Interviewer: The target is the bacterial large ribosomal subunit protein bL17: MRHRKKTVKLGRTYSHREAMLKNMLTSLIQHETITTTETKAKALKSYADRVIHMAKNPDLATKRRLLKILKTRDAYNKLVNEIAPRYGDRKGGYTRIVKLGFRKGDGSPTAIVELVQ

The starting nanobody, numbered sequentially along its chain, is: QVQLQESGGGLVQPGGSLRLSCAASGFTFSSYVMGWVRQAPGEGREWVSAIGSVRSNPYYADSVKGRFTIARDNVKNTLYLLMDSLKSDDTAVYYCARFSDATSDSNDGADYWGQGTQVTVSS

Backbone model:
């Protein structure tokens, strides 16, 4: 009984989280910066670093996967043709998190995720 | 040693304008996200605005968006905040802040700030 309840909750939470990360990644690629909560920033950084790494020398299968991840053609094109080529021999760490602190009102801690120069 | 010195605060009527400046020294200014944090009497500190090192992208808290403009001069190592349409709610001490990269669990917001400059908006 406890096992089945966990499975159902995890499945729905995973689907919503995956869609959110793809949307945030698309915005990060398009604008090269995004403001979000610290918790979401940590998840986004991990995901973005892997996706940017995939885009550096993509074969056809990788290009198809990237088109499923990025929600707009403009973001896909920017990733493959502009962003990924910037990082040549760099093997990781394409993004960074900068903490800004608490926002008045909701109290959620705010962070910036940016592409590394 | 890192030094941040704010100036430009003062007393202003509602609807008025002020320009804050922050002179920075002791670090590579252009490599850091810089910004402004304020503290009203009896309240905690809140971030107001930040400006990125990459492409100098500006960021604003919702309470100041459309009224405040942040800018940086990487030649003069100076950070600016142009405050327009000031409200009584904007009354606070404003701190120039350097924001750290959050590579560890211990960093929350700015790692350095100055002594602050008082902004008072009253009728």
């Amino acid at each position: 009984m406890r096992h089945r309840k966990k499975t159902v909750k995890l499945g729905r939470t995973y689907s919503h989280r995956e869609a959110m990360l793809k949307n945030m990644l698309t915005s990060l690629i398009q604008h090269e910066t995004i403001t979000t909560t610290e918790t979401k920033a940590k998840a986004l950084k991990s995901y973005a670093d892997r996706v940017i790494h995939m885009a550096k020398n993509p074969d056809l299968a990788t290009k198809r996967r990237l088109l499923k991840i990025l929600k707009t053609r403009d973001a896909y094109n920017k990733l493959v043709n502009e962003i990924a080529p910037r990082y040549g021999d760099r093997k990781g760490g394409y993004t960074r998190i900068v903490k800004l602190g608490f926002r008045k009102g909701d109290g959620s801690p705010t962070a910036i995720v940016e592409l590394v120069q | 040693q890192v030094q941040l010195q704010e100036s430009g605060g003062g007393l202003v009527q509602p609807g008025g304008s002020l320009r804050l400046s922050c002179a920075a020294s002791g670090f590579t200014f252009s490599s850091y996200v810089m910004g402004w944090v304020r503290q009203a009497p009896g309240e905690g500190r809140e971030w107001v605005s930040a400006i990125g090192s990459v492409r100098s992208n500006p960021y604003y808290a919702d309470s100041v968006k459309g009224r405040f403009t942040i800018a940086r001069d990487n030649v003069k190592n100076t950070l600016y905040l142009l405050m327009d349409s000031l409200k009584s709610d904007d009354t606070a001490v404003y701190y120039c802040a350097r924001f750290s990269d959050a590579t560890s669990d211990s960093n929350d917001g700015a790692d350095y700030w100055g002594q602050g400059t008082q902004v008072t908006v009253s009728s």

Designer: All structures and binding effects here are computed predictions, not experimental measurements.

Interviewer: Do V33K, N57T and F99W together strengthen the binder's hold on the target?

Designer: No, predicted binding gets far weaker. In the starting binder, V33 rests against target V98, N57 against target T33, and F99 against target V98 and L100. The mutant cannot be placed reliably, so its contacts are unknown. A charge and a larger ring may suit that hydrophobic patch poorly, but no single substitution can be blamed. The start remains the incumbent, our best design so far.

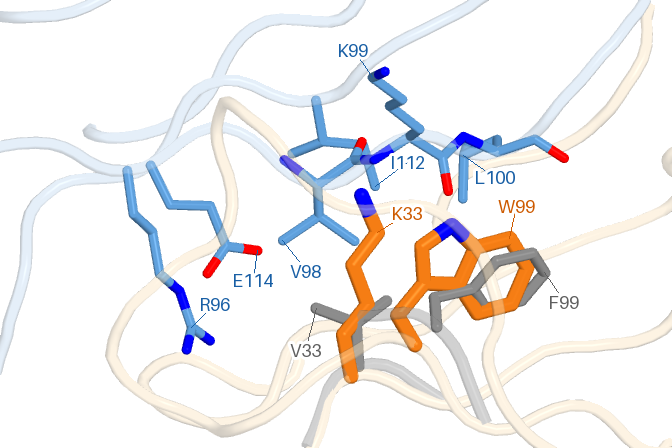
V33K and F99W laid onto the earlier pose near target V98, L100 and I112, with old side chains gray, new ones orange and target residues blue. These views use one predicted model apiece and draw its polar contacts as dashes; the text goes by what most predictions agree on, which may be fewer bonds.

Interviewer: Should V54L, Y59H and F99A go into the affinity-maturation round?

Designer: No, the set is predicted to undermine binding. Binder V54 originally touches target Q117, while binder Y59 hydrogen-bonds to target T33 and lies against I112. Again there is no trustworthy pose. Shrinking the aromatic side chains at 59 and 99 plausibly sacrifices buried surface.

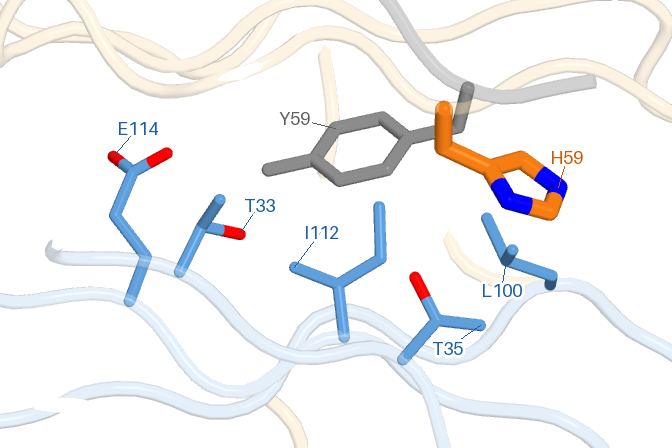
Y59H beside target T33, T35 and I112.

Interviewer: How does G52S change affinity for the target?

Designer: It probably raises it, according to the prediction. This CDR2 glycine only grazes target E114, whereas serine settles against target T33. Binder V33 also gains contact with target I112, V54 reaches target E32, and Y59 bonds to the target's T33 backbone. Serine may fill a small gap and steady the loop. This mutant becomes the incumbent.

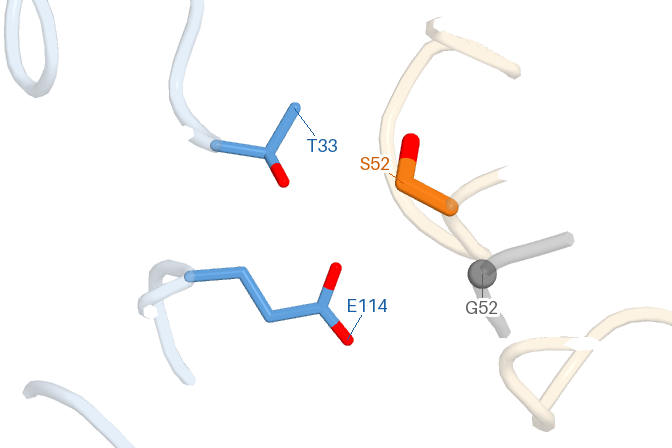
G52S with target T33 and E114.

Interviewer: Does A102V tighten the binder's hold?

Designer: No, modelled binding gets weaker. In CDR3, A102 makes a backbone-to-backbone hydrogen bond with target I97 and nestles against I97 and K99. Valine loses all of that and merely brushes target R96. Its branched side chain probably keeps the backbones apart, so alanine stays.

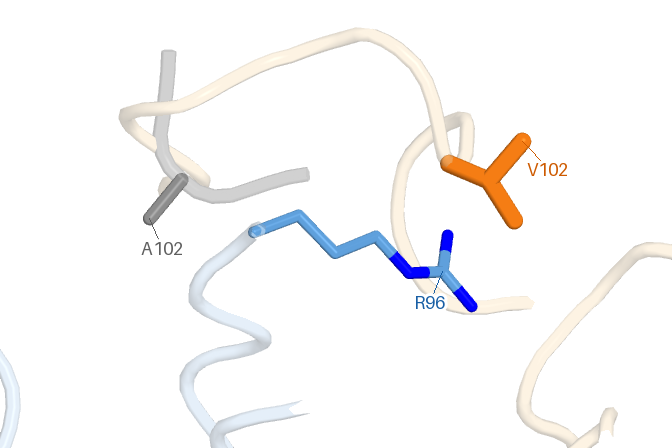
A102V near target R96, with the old binder laid onto the new pose.

Interviewer: Does G109S belong in the maturation round?

Designer: It is optional, since predicted binding seems unaffected. This CDR3 glycine hardly meets target K99, while serine contacts K99 and L100 and bonds to the L100 backbone. Elsewhere, binder D62 gains a salt bridge to target R103, and binder R55 loses its packing against target E32. The contacts don't explain the lack of benefit. The incumbent keeps glycine.

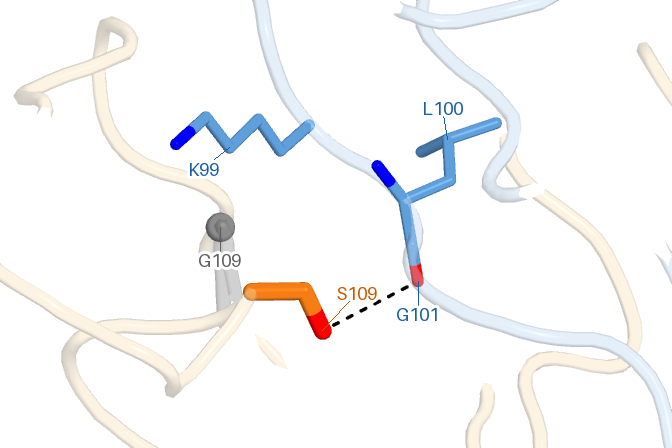
G109S alongside target K99, L100 and G101.

Interviewer: What does Y59M do to affinity?

Designer: It is expected to lower it. In the incumbent, this CDR2 tyrosine lies across target T33, I34, T35 and I112, hydrogen-bonding to the T33 side chain and the backbone of T33 and I34. Methionine keeps only the I112 contact, and a new bond from binder N57 to the target's H31 backbone does not compensate. Hydrophobicity alone appears insufficient, and tyrosine stays.

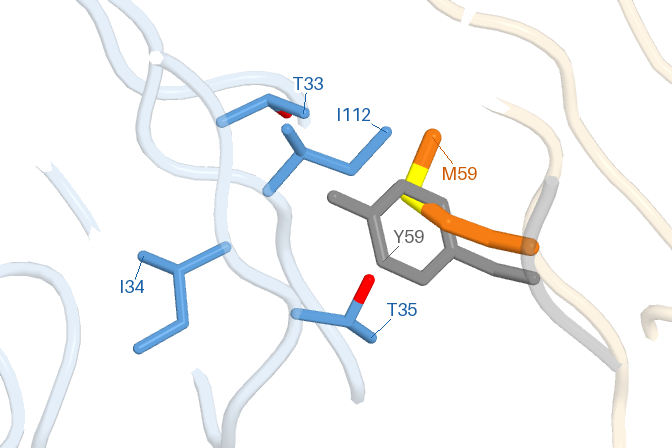
Y59M against target T33, I34, T35 and I112.

Interviewer: Does N57R strengthen binding?

Designer: Yes, predicted binding is stronger. The CDR2 asparagine simply touches target T33. Arginine keeps that contact, extends to target H31 and hydrogen-bonds to the T33 backbone. Its reach and hydrogen-bond donors likely account for the gain, even though binder R55 now sits near the similarly charged target R86. N57R joins G52S in the incumbent.

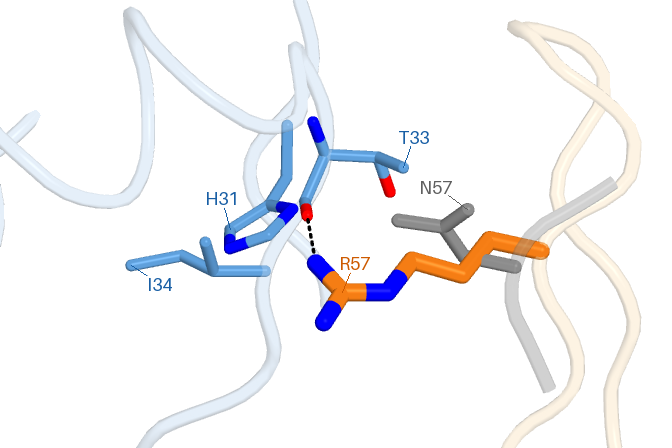
N57R near target H31, T33 and I34.

Interviewer: Should S53T, D101E and S104G go forward together?

Designer: They are optional, as computed binding is about the same. Binder S53 hydrogen-bonds to target R96 and E114, and threonine retains only the E114 bond. Either acid at binder 101 leans on target R96, and binder 104 scarcely reaches target K99 before or after. Binder V54 gains contact with target T33, so small effects may cancel. The incumbent is unchanged.

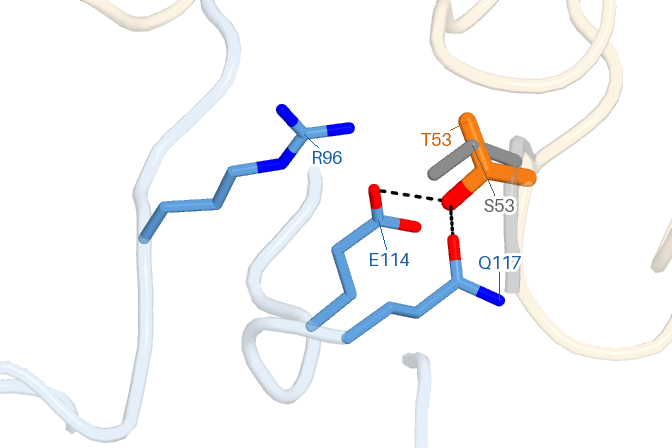
S53T with target R96, E114 and Q117.

Interviewer: How does S100N affect affinity?

Designer: It probably leaves predicted affinity unchanged. This CDR3 serine only skims target I97, V98 and K99, and asparagine likewise skims V98 and K99. Neither polar side chain seems engaged enough to matter, so the incumbent stands.

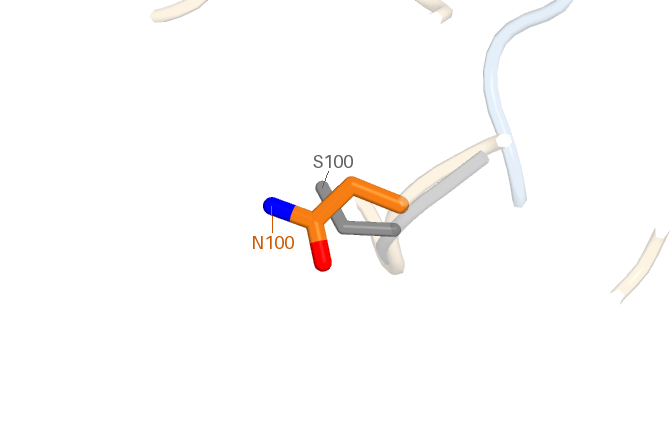
S100N, with no target residue close enough to be drawn.

Interviewer: Does Y59D give the binder a firmer grip?

Designer: No, modelled binding gets far weaker. Aspartate trades the tyrosine's whole network, along target T33 to T35 and at I112, for a hydrogen bond to T35. Binder W47 also loses target T110, and V54 loses target E114. As with methionine, the missing ring and hydroxyl probably matter, and a short, charged side chain covers this surface poorly. Tyrosine stays.

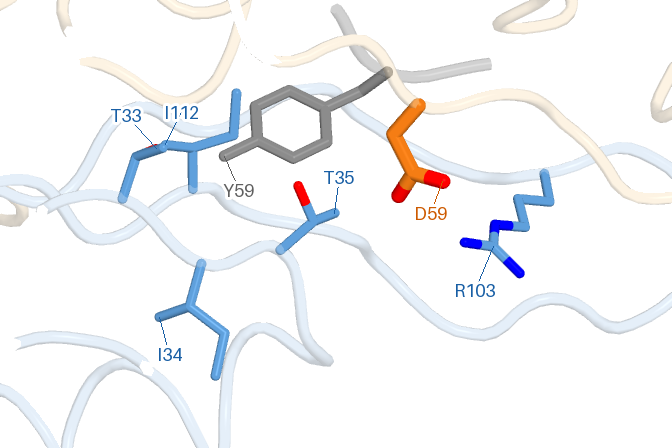
Y59D among target T33, I34, T35 and I112.

Interviewer: Should V54I, S100N and D108S enter the maturation round?

Designer: Yes, together they are predicted to boost binding. Isoleucine at 54 keeps valine's contacts with target E32, E114 and Q117 and adds T33. Binder S53 gains a hydrogen bond to target Q117, while Y59 loses its packing against target T33. Binder positions 100 and 108 remain at the fringe of the interface.

S100N alone is neutral, which points toward the other substitutions. Isoleucine may fill space better, or removing a charge at 108 may help, but this mutant cannot separate them. All three enter the incumbent.

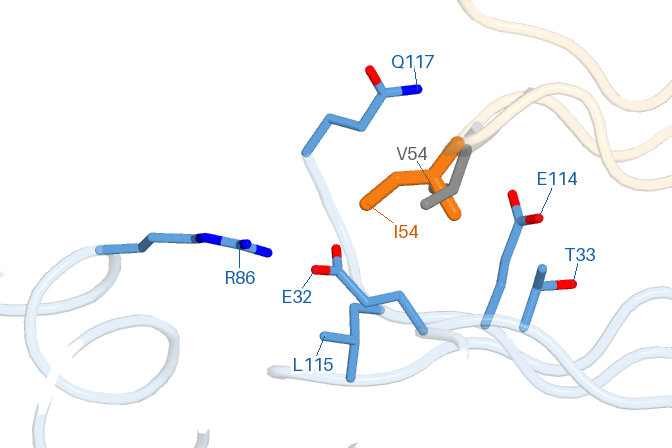
V54I near target E32, T33, E114 and Q117.

Interviewer: How do V33I, S53N and I54N change affinity?

Designer: They are expected to lower it sharply. In CDR1, isoleucine at 33 keeps target V98 and I112 and adds E114. Asparagine at 53 keeps the bond to target R96 but loses those to E114 and Q117. Asparagine at 54 exchanges broad packing for a bond to target Q117. The CDR2 losses look the likelier cause, though nothing is isolated, and none is kept.

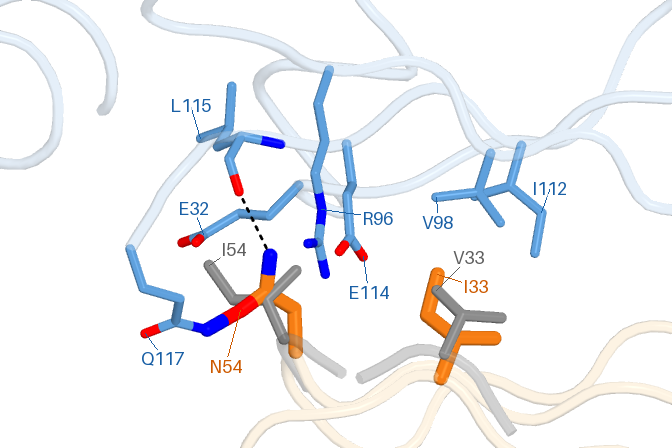
I54N and V33I with target E32, V98, I112, E114 and Q117.

Interviewer: Do V33I, R55G and N107P strengthen the hold?

Designer: No, predicted binding is far weaker. Binder R55 forms salt bridges with target E32 and E82, whereas glycine has no lasting contact. Binder S52 also loses target T33, and S53 loses bonds to target R96 and E114. Proline at 107, previously a marginal position, gains a backbone bond to target G101 and contact with F102, and I33 again reaches target E114. A loosened CDR2 could explain the drop, but V33I appears in both of these last mutants and may contribute. The incumbent stands.

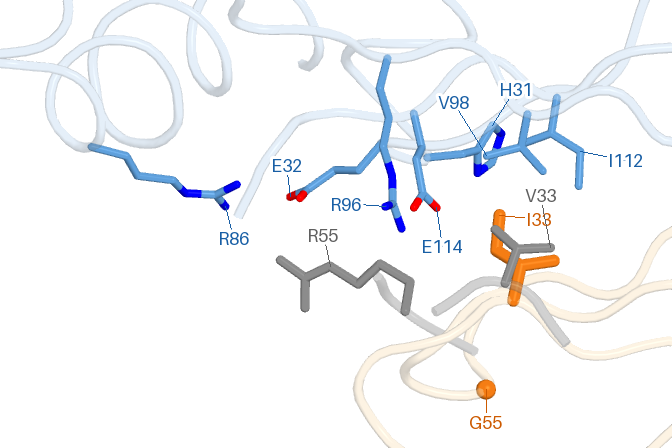
V33I and R55G with target E32, R86, V98, I112 and E114.

Interviewer: Should S53Y, I54T and R57L be taken into maturation?

Designer: No, they seem to undermine computed binding severely. Tyrosine at 53 engages target R96 but gives up E114 and Q117. Threonine at 54 just grazes target E32. Leucine at 57 still touches target T33, without the backbone bond or the H31 contact. Binder R55 loses its salt bridges too, suggesting that this stretch of CDR2 works as a unit.

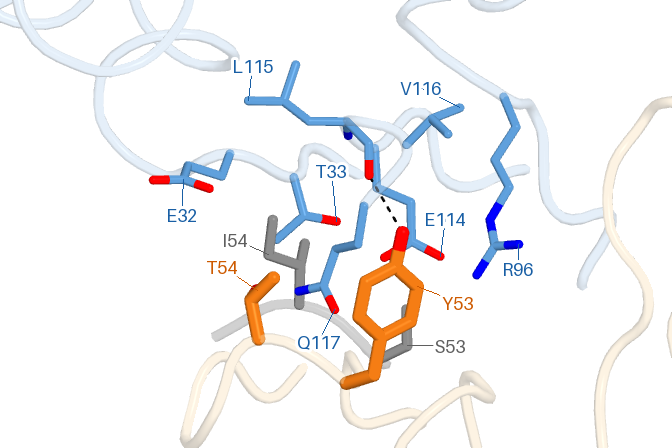
S53Y and I54T near target E32, R96, E114 and Q117.

Interviewer: What is the effect of D101M on affinity?

Designer: Predicted affinity falls. The CDR3 aspartate lies against target R96 and forms a salt bridge with it. Methionine preserves the contact but cannot pair charges, and binder A102 loses touch with target K99. An acid seems preferred, consistent with glutamate being tolerated in the earlier combination. Aspartate stays.

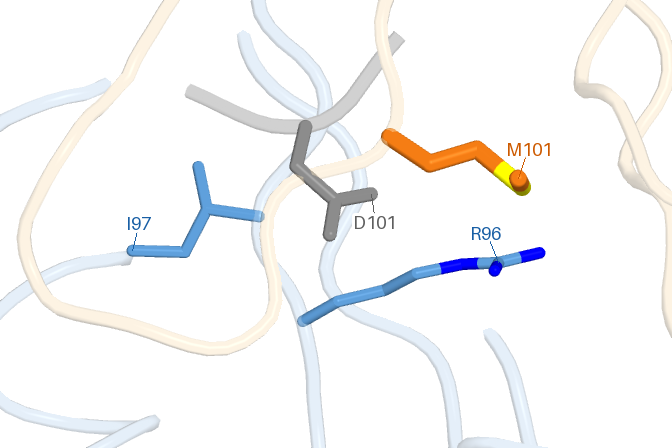
D101M beside target R96 and I97.

Interviewer: Does F99L make the binder hold on more strongly?

Designer: No, modelled binding gets far weaker. The CDR3 phenylalanine spans target V98 and L100, while leucine reaches only V98. Binder V33 also loses target I112, S53 loses its bond to target Q117, and I54 shifts from target T33 to L115. The broad ring probably both covers the hydrophobic patch and seats the other loops, and it is retained.

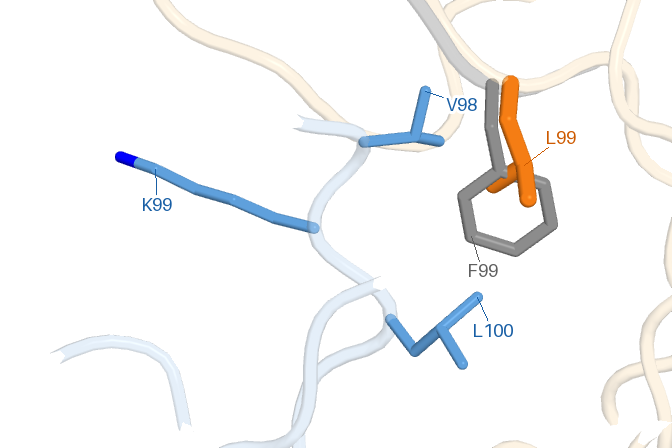
F99L against target V98, K99 and L100.

Interviewer: Should S53T on its own go into the round?

Designer: No, it is predicted to undermine binding. Serine now bonds to target R96, E114 and Q117, and its backbone also bonds to E114. Threonine keeps only a side-chain bond to E114, and binder R55 loses its salt bridge to target E82. The extra methyl may crowd the site. The earlier mutant containing S53T is neutral, perhaps because its companions compensate or because that background has less of a network to lose. Serine stays.

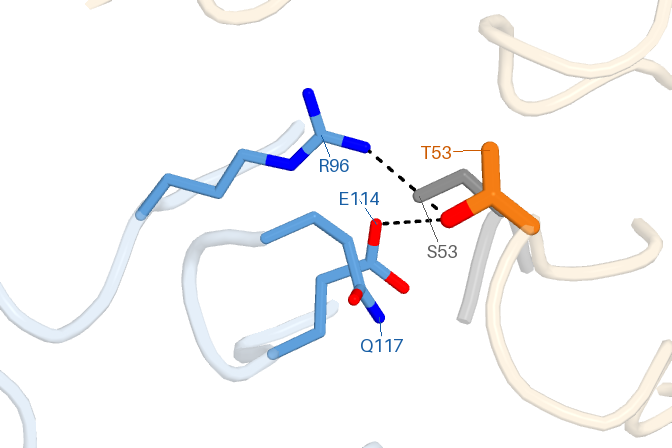
S53T beside target R96, E114 and Q117.

Interviewer: How does R55Y change affinity?

Designer: It is expected to lower it greatly. Tyrosine touches and hydrogen-bonds to target E32, but the salt bridges to E32 and E82 disappear. Binder S53 loses target Q117, and I54 loses target E32 and T33. Along with the mutant containing R55G, this suggests that the positive charge is valuable despite nearby target K78 and R86. Arginine stays.

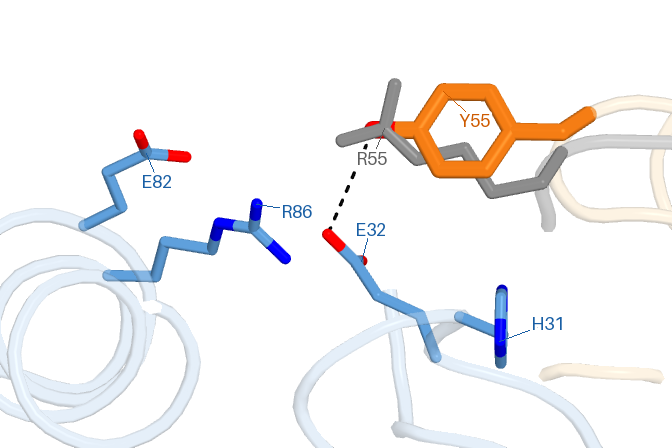
R55Y near target H31, E32, E82 and R86.

Interviewer: Which design comes out best overall?

Designer: The incumbent carrying G52S, V54I, N57R, S100N and D108S, which has a confidently modelled interface and is predicted to bind far better than the start. Its sequence is: QVQLQESGGGLVQPGGSLRLSCAASGFTFSSYVMGWVRQAPGEGREWVSAISSIRSRPYYADSVKGRFTIARDNVKNTLYLLMDSLKSDDTAVYYCARFNDATSDSNSGADYWGQGTQVTVSS

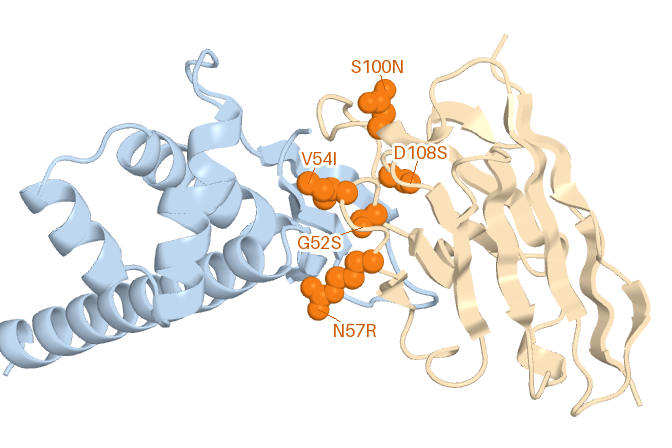
The whole final complex, with the target pale blue, the binder pale orange and side chains that differ from the start as orange spheres.

Interviewer: What does this target want from a binder?

Designer: The predictions favor aromatic anchors: phenylalanine at binder 99 over target V98 and L100, and tyrosine at 59 along target T33 to T35 and I112. Binder V33, W47 and A50 add to the hydrophobic cover.

In CDR2, they favor small serines at 52 and 53, the first against target T33 and the second bonding to target R96, E114 and Q117. Isoleucine appears to suit 54, although that evidence comes from combined substitutions. Arginine is preferred at 55, pairing with target E32 and E82, and at 57, reaching target H31 and T33. In CDR3, they favor an acid at 101 facing target R96, and alanine at 102, where the backbone meets target I97.

They disfavor removing either anchor ring, neutralizing binder 55 or 101, and adding bulk at 53 or 102. The small polar substitutions at binder 100 and 109 make little predicted difference.